Student: The target is a bacterial flavodoxin-like domain-containing protein: MSNQSIKIIYASTSGNVEVVCDTVAEFLKEKGIESELFRSEQTSIDLIRENSLFLFATSTWENGTLNPFYMKLYKEMNELDLTGKRAGFIGLGDIRYEPVLFCAGLDVLKKRFTEKGGEEIHVNLKLNGDPYEFLDTVVKIWVDNFIKVLNKENDSKK

The starting nanobody, numbered sequentially along its chain, is: DVQLVESGGGLVHPGGSLRLSCAASGRTSSIYVVGWFRQAPGKDREFVAAIFLLGGATYYADSVQGRFTISRDNDKNSVYLQMNSLKPEDTAVYYCAADEDFSVSILSGFGDYWGRGTQVTVSS

This is the structural model for those sequences.
């Protein structure tokens, strides 16, 4: 088995995305899967260039836009070929906006990733506001199934 | 596209039971959350129950907790709402909704696809 850890790159304004990502990392660890957390605004594009498996997590900004903390990486991705990169996507939104805008910042990031050749390998996780109610339920289930996806893909590549 | 069709509504006496079904067709493998909602005349549509299909986590409105049970049948692409100990205030049109994301927004009344509804009437 490869020792490559999952790189969790996140943009968190209020701390809620960070709480979700910490919880995801803990659930992965319980299953023997290593991960590392990176703040998007402090992350070199080399992290993306040099690795192959990611979780991208972000809150949505004003009017359904990408969180500004992701803007540097988002722009730099435009200059890469992301073929061979695989990712899951986690969004945090505020339902008081129209459903079309709910977690729309995540969709902006996901669109760039896939347009440059990256592969979305799992259903998007989308949370609203304070995530604490859902950590041991919705989030845990999502992570358990992400791991199943990873195991199936690893078997297929053999 | 996904199409949702509710069935199982009807007339029942207080204290009785009904089982609603939500049958999904089309791109059903892309559905990850299903919810039930209801709307009584003159009232806003309200959340009743939801199931997160990857692992079967369930959520219920306080007004139905302990009386209603949401479940799924993987073989038939169907989600059920078992309604026990029915009361006149449960009278409403019941709607099924579904979401392509693994999203908690369904608990707030937002889904990608909606059925046309089935009438439940509990005579007082």
């Amino acid at each position: 088995m490869s020792n490559q850890s999952i790189k969790i790159i996140y943009a968190s304004t209020s701390g809620n995305v960070e709480v979700v990502c910490d919880t995801v990392a803990e659930f992965l660890k319980e299953k023997g899967i290593e991960s590392e957390l990176f703040r998007s605004e402090q992350t070199s594009i080399d992290l993306i260039r040099e690795n192959s498996l990611f979780l991208f997590a972000t809150s949505t900004w004003e009017n359904g836009t990408l969180n500004p903390f992701y803007m540097k990486l988002y722009k730099e991705m435009n200059e890469l070929d992301l073929t061979g990169k695989r990712a899951g996507f986690i969004g945090l939104g505020d339902i008081r906006y129209e459903p079309v805008l709910f977690c729309a910042g995540l969709d902006v990031l996901k669109k760039r990733f896939t347009e440059k050749g990256g592969e979305e390998i799992h259903v998007n996780l989308k949370l609203n506001g304070d995530p604490y109610e859902f950590l041991d339920t919705v989030v845990k289930i999502w992570v358990d199934n992400f791991i199943k996806v990873l195991n199936k893909e690893n078997d297929s590549k053999k | 596209d996904v199409q949702l069709v509710e069935s199982g509504g009807g007339l029942v006496h207080p204290g009785g039971s009904l089982r609603l079904s939500c049958a999904a067709s089309g791109r059903t493998s892309s559905i990850y959350v299903v919810g039930w909602f209801r709307q009584a005349p003159g009232k806003d549509r309200e959340f009743v129950a939801a199931i997160f299909l990857l692992g079967g986590a369930t959520y219920y409105a306080d007004s139905v907790q302990g009386r209603f049970t949401i479940s799924r049948d993987n073989d038939k692409n169907s989600v059920y709402l078992q309604m026990n100990s029915l009361k006149p205030e449960d009278t409403a049109v019941y709607y099924c909704a579904a979401d392509e994301d693994f999203s908690v927004s369904i608990l707030s009344g937002f889904g990608d696809y909606w059925g046309r509804g089935t009438q439940v009437t509990v005579s007082s």

Tutor: Every structure here is computed, and every statement about binding is a prediction from a modeled interface, not a measurement.

Student: The first trial combines G55->F in CDR2 with D101->W in CDR3. What happens?

Tutor: The pair is predicted to weaken binding greatly. G55 only grazes the target's I141, while D101 packs against its K126 and forms a salt bridge there. The variant has no reliable pose. Either bulky ring might be hard to accommodate.

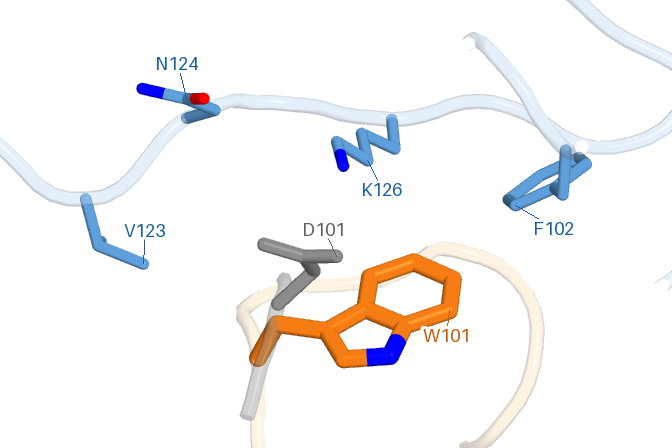
D101->W near target V123, N124 and K126, with the old side chain gray, the new one orange and target residues blue. Dashes in these pictures mark polar contacts in a single prediction; the text counts only contacts that most of the models share.

Student: What about the binder's F102->L, in CDR3?

Tutor: That is expected to reduce affinity sharply. The phenylalanine lies against target V123, L125, V138, I141 and W142, and its backbone hydrogen-bonds with those of N124 and K126. Leucine yields no dependable pose, perhaps because it cannot fill that hydrophobic pocket as a ring does.

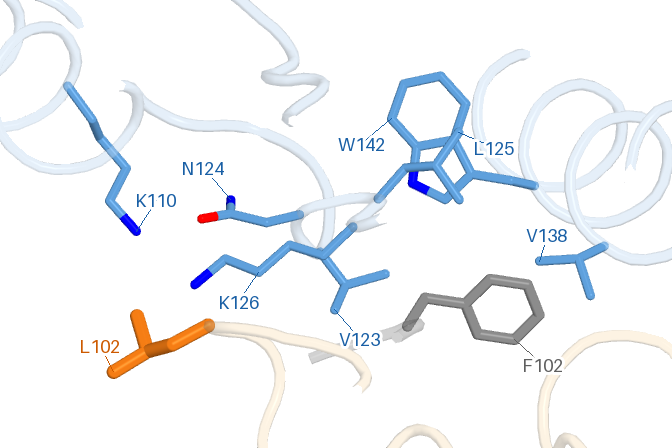
F102->L overlaid on the earlier pose, near target V123, L125, V138 and W142.

Student: And L107->I, further along CDR3?

Tutor: Predicted binding is essentially unchanged, so the starting design remains the incumbent. Both isomers pack against the target's F134, which apparently accepts either branching pattern.

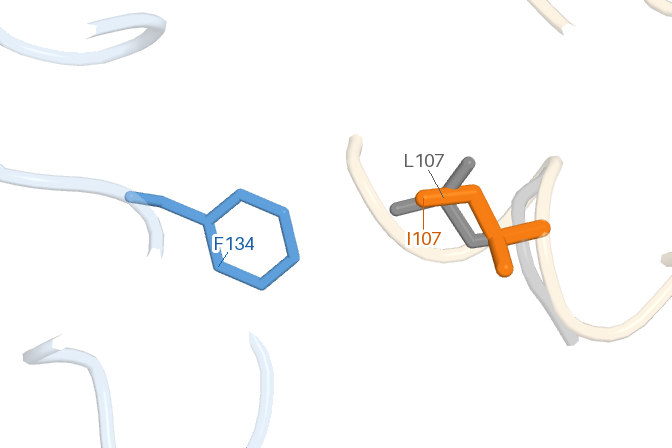
L107->I beside target F134.

Student: How does D101->P fare?

Tutor: It is far less likely to bind, by the model. Proline cannot pair with the charge on target K126, and no trustworthy pose emerges. It also constrains the backbone, which may disturb the neighboring binder F102 and its hydrogen bonds.

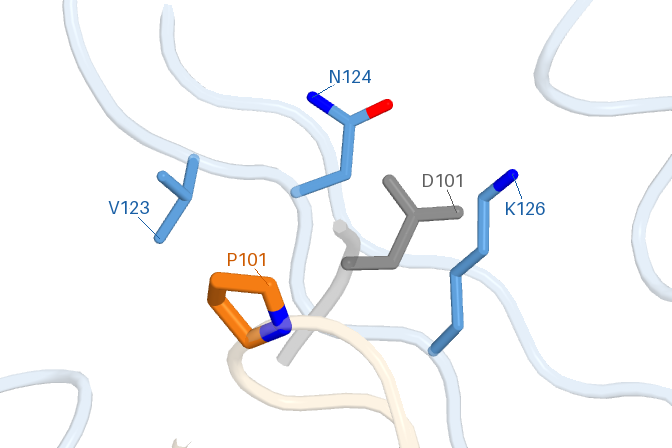
D101->P near target V123, N124 and K126.

Student: Suppose CDR2 takes L54->S and G55->M.

Tutor: Binding is predicted to weaken greatly. In the incumbent, L54 rests on target N145 and G55 brushes I141, but the variant cannot be placed with confidence. Losing leucine's hydrophobic bulk or glycine's flexibility could each matter.

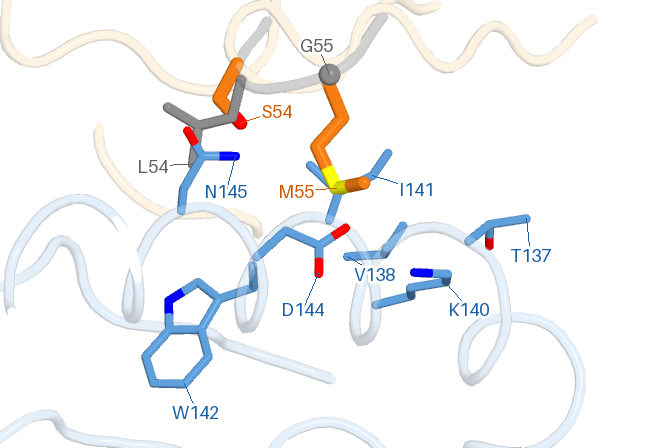
L54->S and G55->M overlaid on the earlier pose, near target I141, W142 and N145.

Student: What does L54->D do alone?

Tutor: It is expected to cause a large drop in affinity. Leucine packs on target N145, whereas aspartate scarcely reaches N145 or I141. A short, charged side chain probably suits this partly hydrophobic helix face poorly.

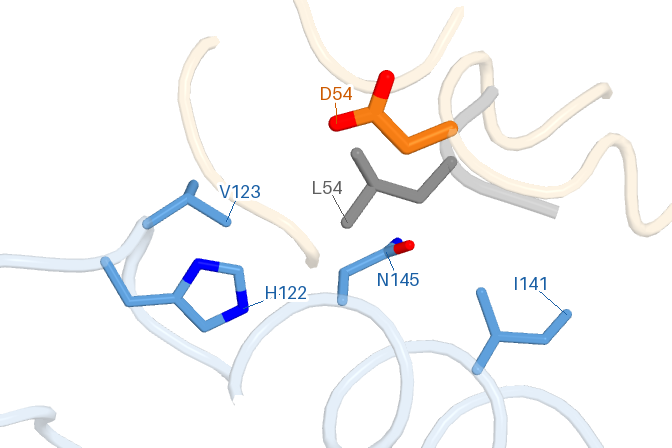
L54->D near target H122, V123, I141 and N145.

Student: Next, the binder takes Y59->L in CDR2 together with F102->S.

Tutor: By the model, that design is much less likely to bind. Y59 packs on target F134 and V138 and hydrogen-bonds to T137, while binder F102 fills the pocket by W142. With both rings gone there is no credible pose, and their effects cannot be separated.

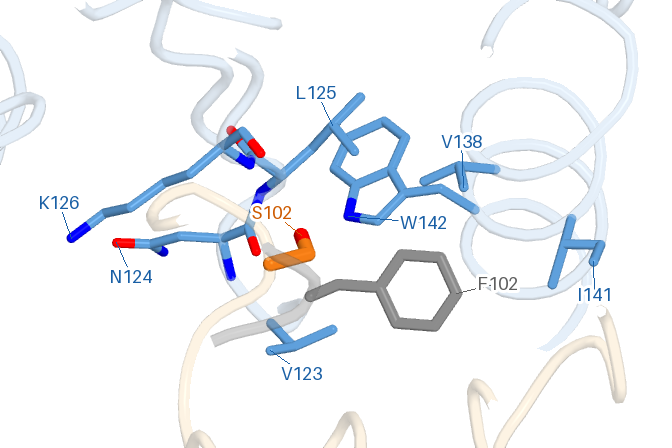
F102->S overlaid on the earlier pose, near target V123, L125, V138, I141 and W142.

Student: And Y59->L by itself?

Tutor: This too is predicted to weaken binding severely, again without a reliable pose. Leucine lacks both the hydroxyl and the flat ring, and may be unable to cover target F134 and V138 as tyrosine does.

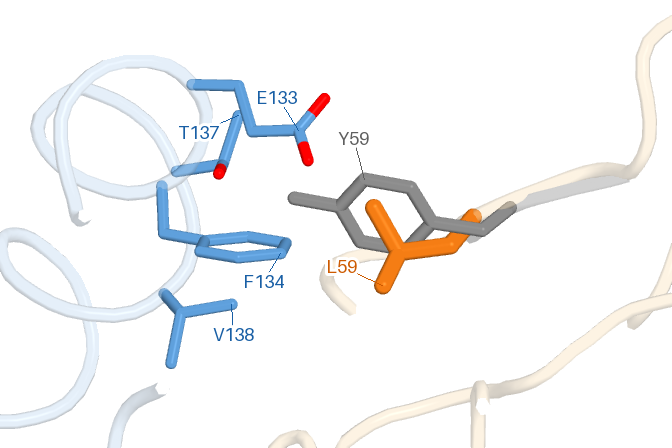
Y59->L near target F134, T137 and V138.

Student: Back in CDR3, what comes of V104->Y?

Tutor: Expected affinity falls steeply. Valine sits among target L127, N128, F134 and V138, with a backbone hydrogen bond to K126. The model finds no convincing placement with tyrosine, which suggests the space is too tight for it.

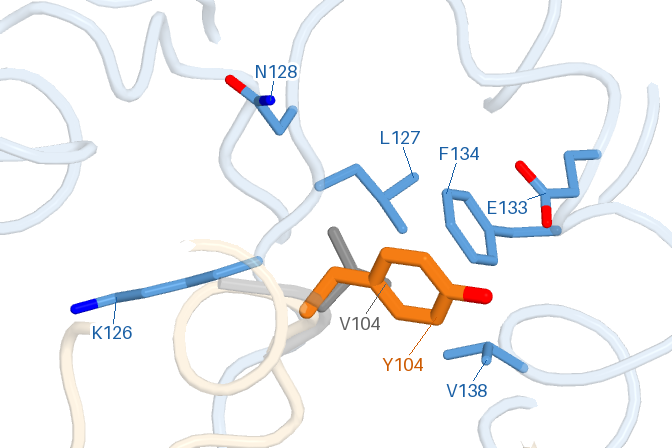
V104->Y overlaid on the earlier pose, near target K126, L127, N128, F134 and V138.

Student: How about A57->L in CDR2 with S105->A in CDR3?

Tutor: Together they are predicted to strengthen binding greatly, and this becomes the incumbent. A57 barely reaches the target's I141, but leucine packs against T137, V138 and I141. Residue 105 contacts the target's F102 before and after, while the binder's F102 loses its packing on L125. The added hydrophobic cover on the helix is a plausible cause, though neither mutation is tested alone.

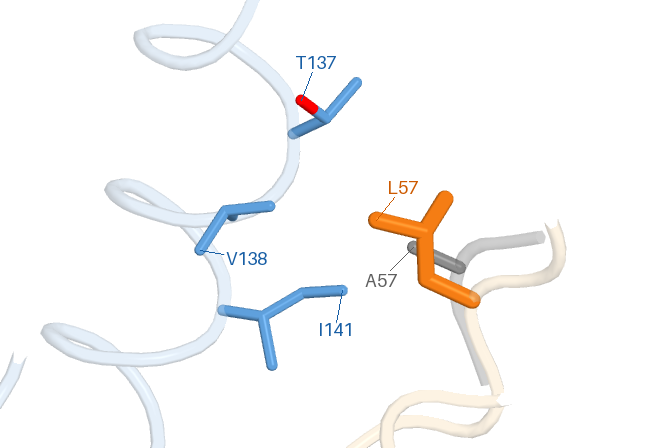
A57->L beside target T137, V138 and I141.

Student: On that incumbent, what do Y59->F and D101->A do?

Tutor: The design is about as likely to bind, by the model, so neither is kept. F59 loses the hydrogen bond to target T137 but holds F134 and regains V138. A101 still packs on K126 without the salt bridge, and binder F102 recovers L125. Both polar interactions thus look dispensable here, although gains could be masking losses.

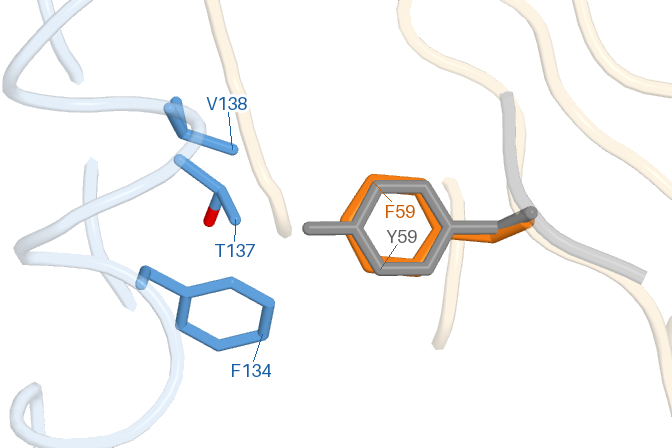
Y59->F beside target F134, T137 and V138.

Student: What about S108->L in CDR3?

Tutor: No real change in affinity is expected, and the incumbent stays. Serine only skims target I95 and N128, whereas leucine packs on both. The contacts do not explain why that brings no benefit.

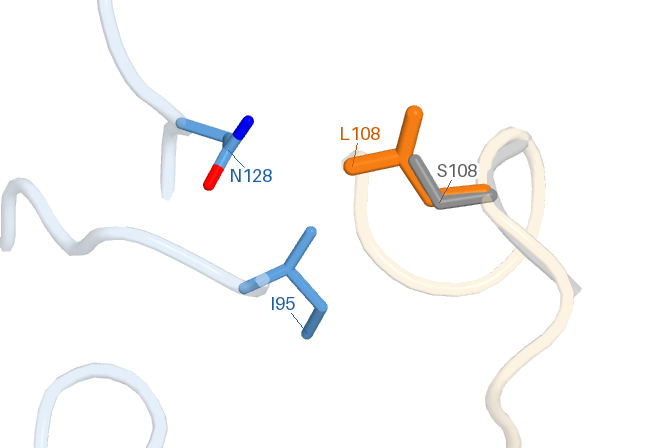
S108->L beside target I95 and N128.

Student: And V104->T?

Tutor: This mutation is predicted to strengthen binding, giving a new incumbent. Threonine keeps the backbone bond to target K126 and the packing on F134 and V138. It gives up packing on L127 and N128 but hydrogen-bonds to the N128 backbone. Elsewhere, binder S108 gains a hydrogen bond to N128, and F110 loses contact with target P99. A valine-sized residue with a hydroxyl seems to suit this partly polar site.

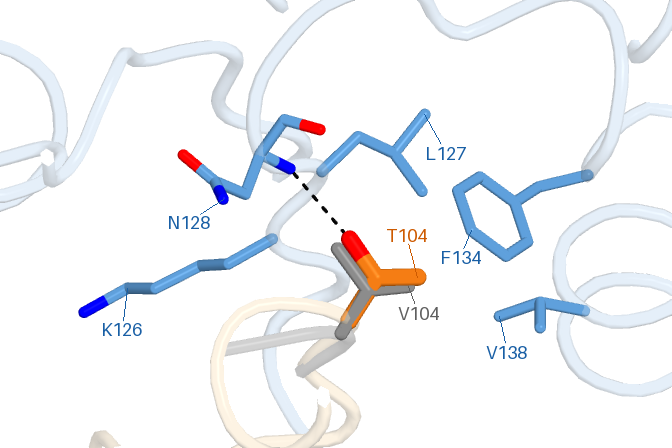
V104->T among target K126, L127, N128, F134 and V138.

Student: From there, what if the binder takes F102->L and S108->Q?

Tutor: It becomes far less likely to bind, by the model. The pose changes, and L102 retains only target V123, losing the rest of the pocket and the backbone bonds. Q108 packs on L127 and F134 and bonds to the N128 backbone, replacing serine's bond to that residue. The earlier F102->L result suggests the missing ring is responsible, though glutamine may contribute.

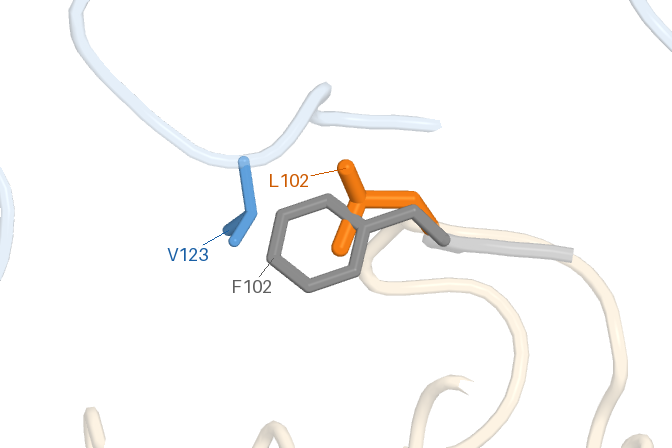
F102->L near target V123, with the old binder overlaid on the new pose.

Student: Now L54->F, with F110->R in CDR3?

Tutor: Predicted binding stays about level, so the incumbent stands. F54 extends beyond target N145 to H122, V123, I141 and W142. R110 keeps the contact with I95 and adds the target's F102. The wider contact brings no net gain, though one mutation could be offsetting the other.

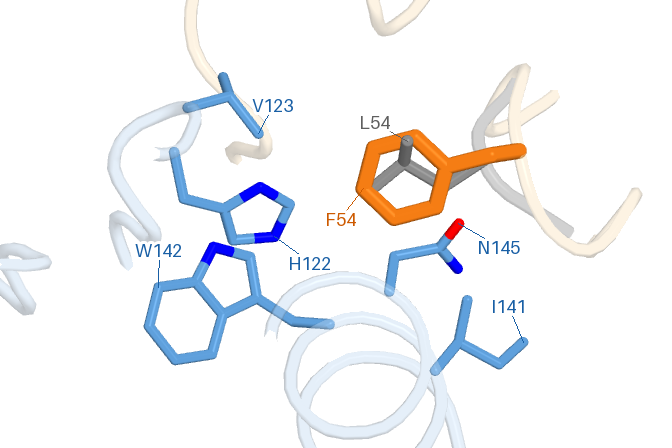
L54->F beside target H122, V123, I141, W142 and N145.

Student: And L54->R with F110->D?

Tutor: These are expected to reduce affinity. Arginine loses leucine's packing on target N145, only brushing it and I141, while D110 still contacts I95. That fits a dislike of charge at 54, but aspartate against the hydrophobic I95 may also cost something.

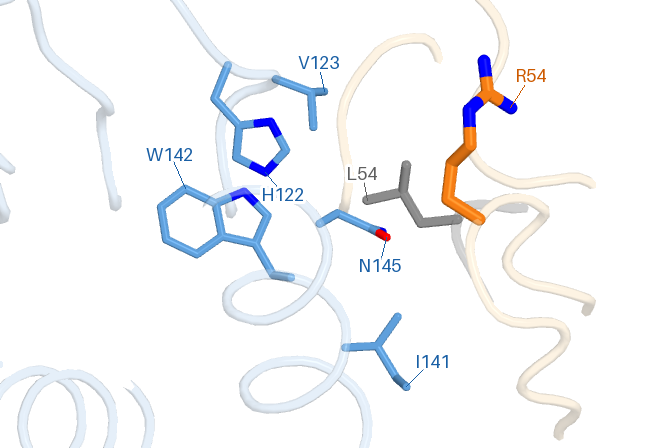
L54->R near target H122, V123, I141, W142 and N145.

Student: What follows from D101->E and F102->G in the binder?

Tutor: A large weakening of binding is predicted. Glutamate preserves the packing and salt bridge with target K126 but approaches the like-charged target D107. Glycine empties the pocket and loses the backbone bonds, merely grazing V123, N124 and K126. Binder L54 also loses N145, and Y59 loses V138. The absent ring probably dominates, with charge repulsion possibly adding to it.

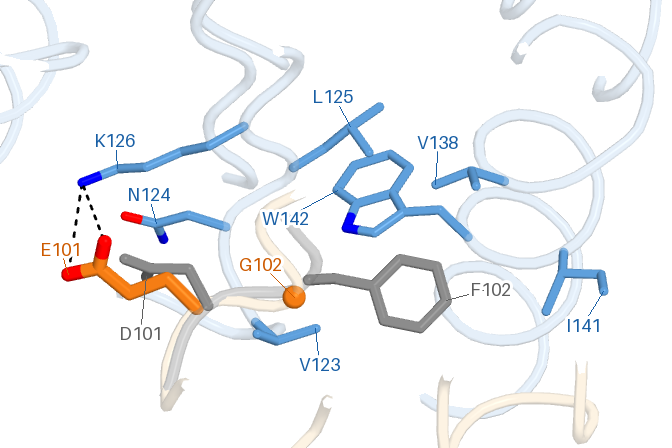
F102->G and D101->E near target V123, N124, K126, V138, I141 and W142.

Student: Which design is best overall?

Tutor: The incumbent carrying A57->L, V104->T and S105->A, which has a confidently modeled interface and is predicted to bind far more strongly than the start: DVQLVESGGGLVHPGGSLRLSCAASGRTSSIYVVGWFRQAPGKDREFVAAIFLLGGLTYYADSVQGRFTISRDNDKNSVYLQMNSLKPEDTAVYYCAADEDFSTAILSGFGDYWGRGTQVTVSS

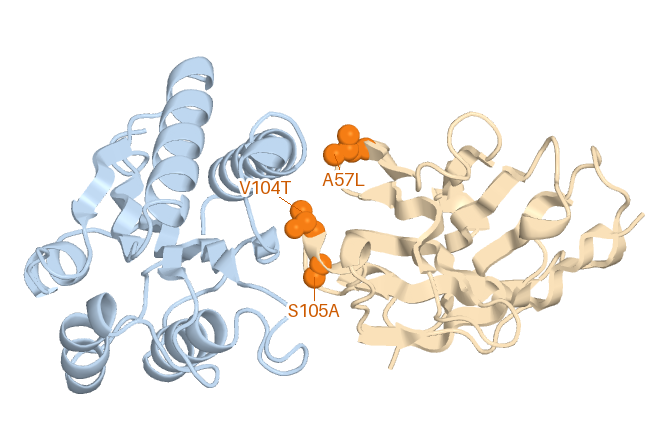
The final complex, with the target pale blue, the binder pale orange and side chains that differ from the start as orange spheres.

Student: So what does this target want from a binder?

Tutor: The predictions favor a CDR3 that pairs its backbone with target N124 and K126 and places phenylalanine at binder position 102, among V123, V138, I141 and W142. Position 104 does best with threonine, compact enough for F134 and V138 and able to hydrogen-bond to N128.

In CDR2, they favor hydrophobic cover for the target's helix: an aromatic ring at 59, leucine or phenylalanine at 54, and leucine at 57, whose benefit appears alongside alanine at 105. The hydroxyl at 59 and the salt bridge from 101 seem optional, and extra contact from 108 or 110 shows no clear advantage.

They argue against a smaller residue at 102, a large ring at 104, leucine at 59, proline at 101 and charge at 54. Bulk at 55 is also suspect, though it is only seen with other mutations.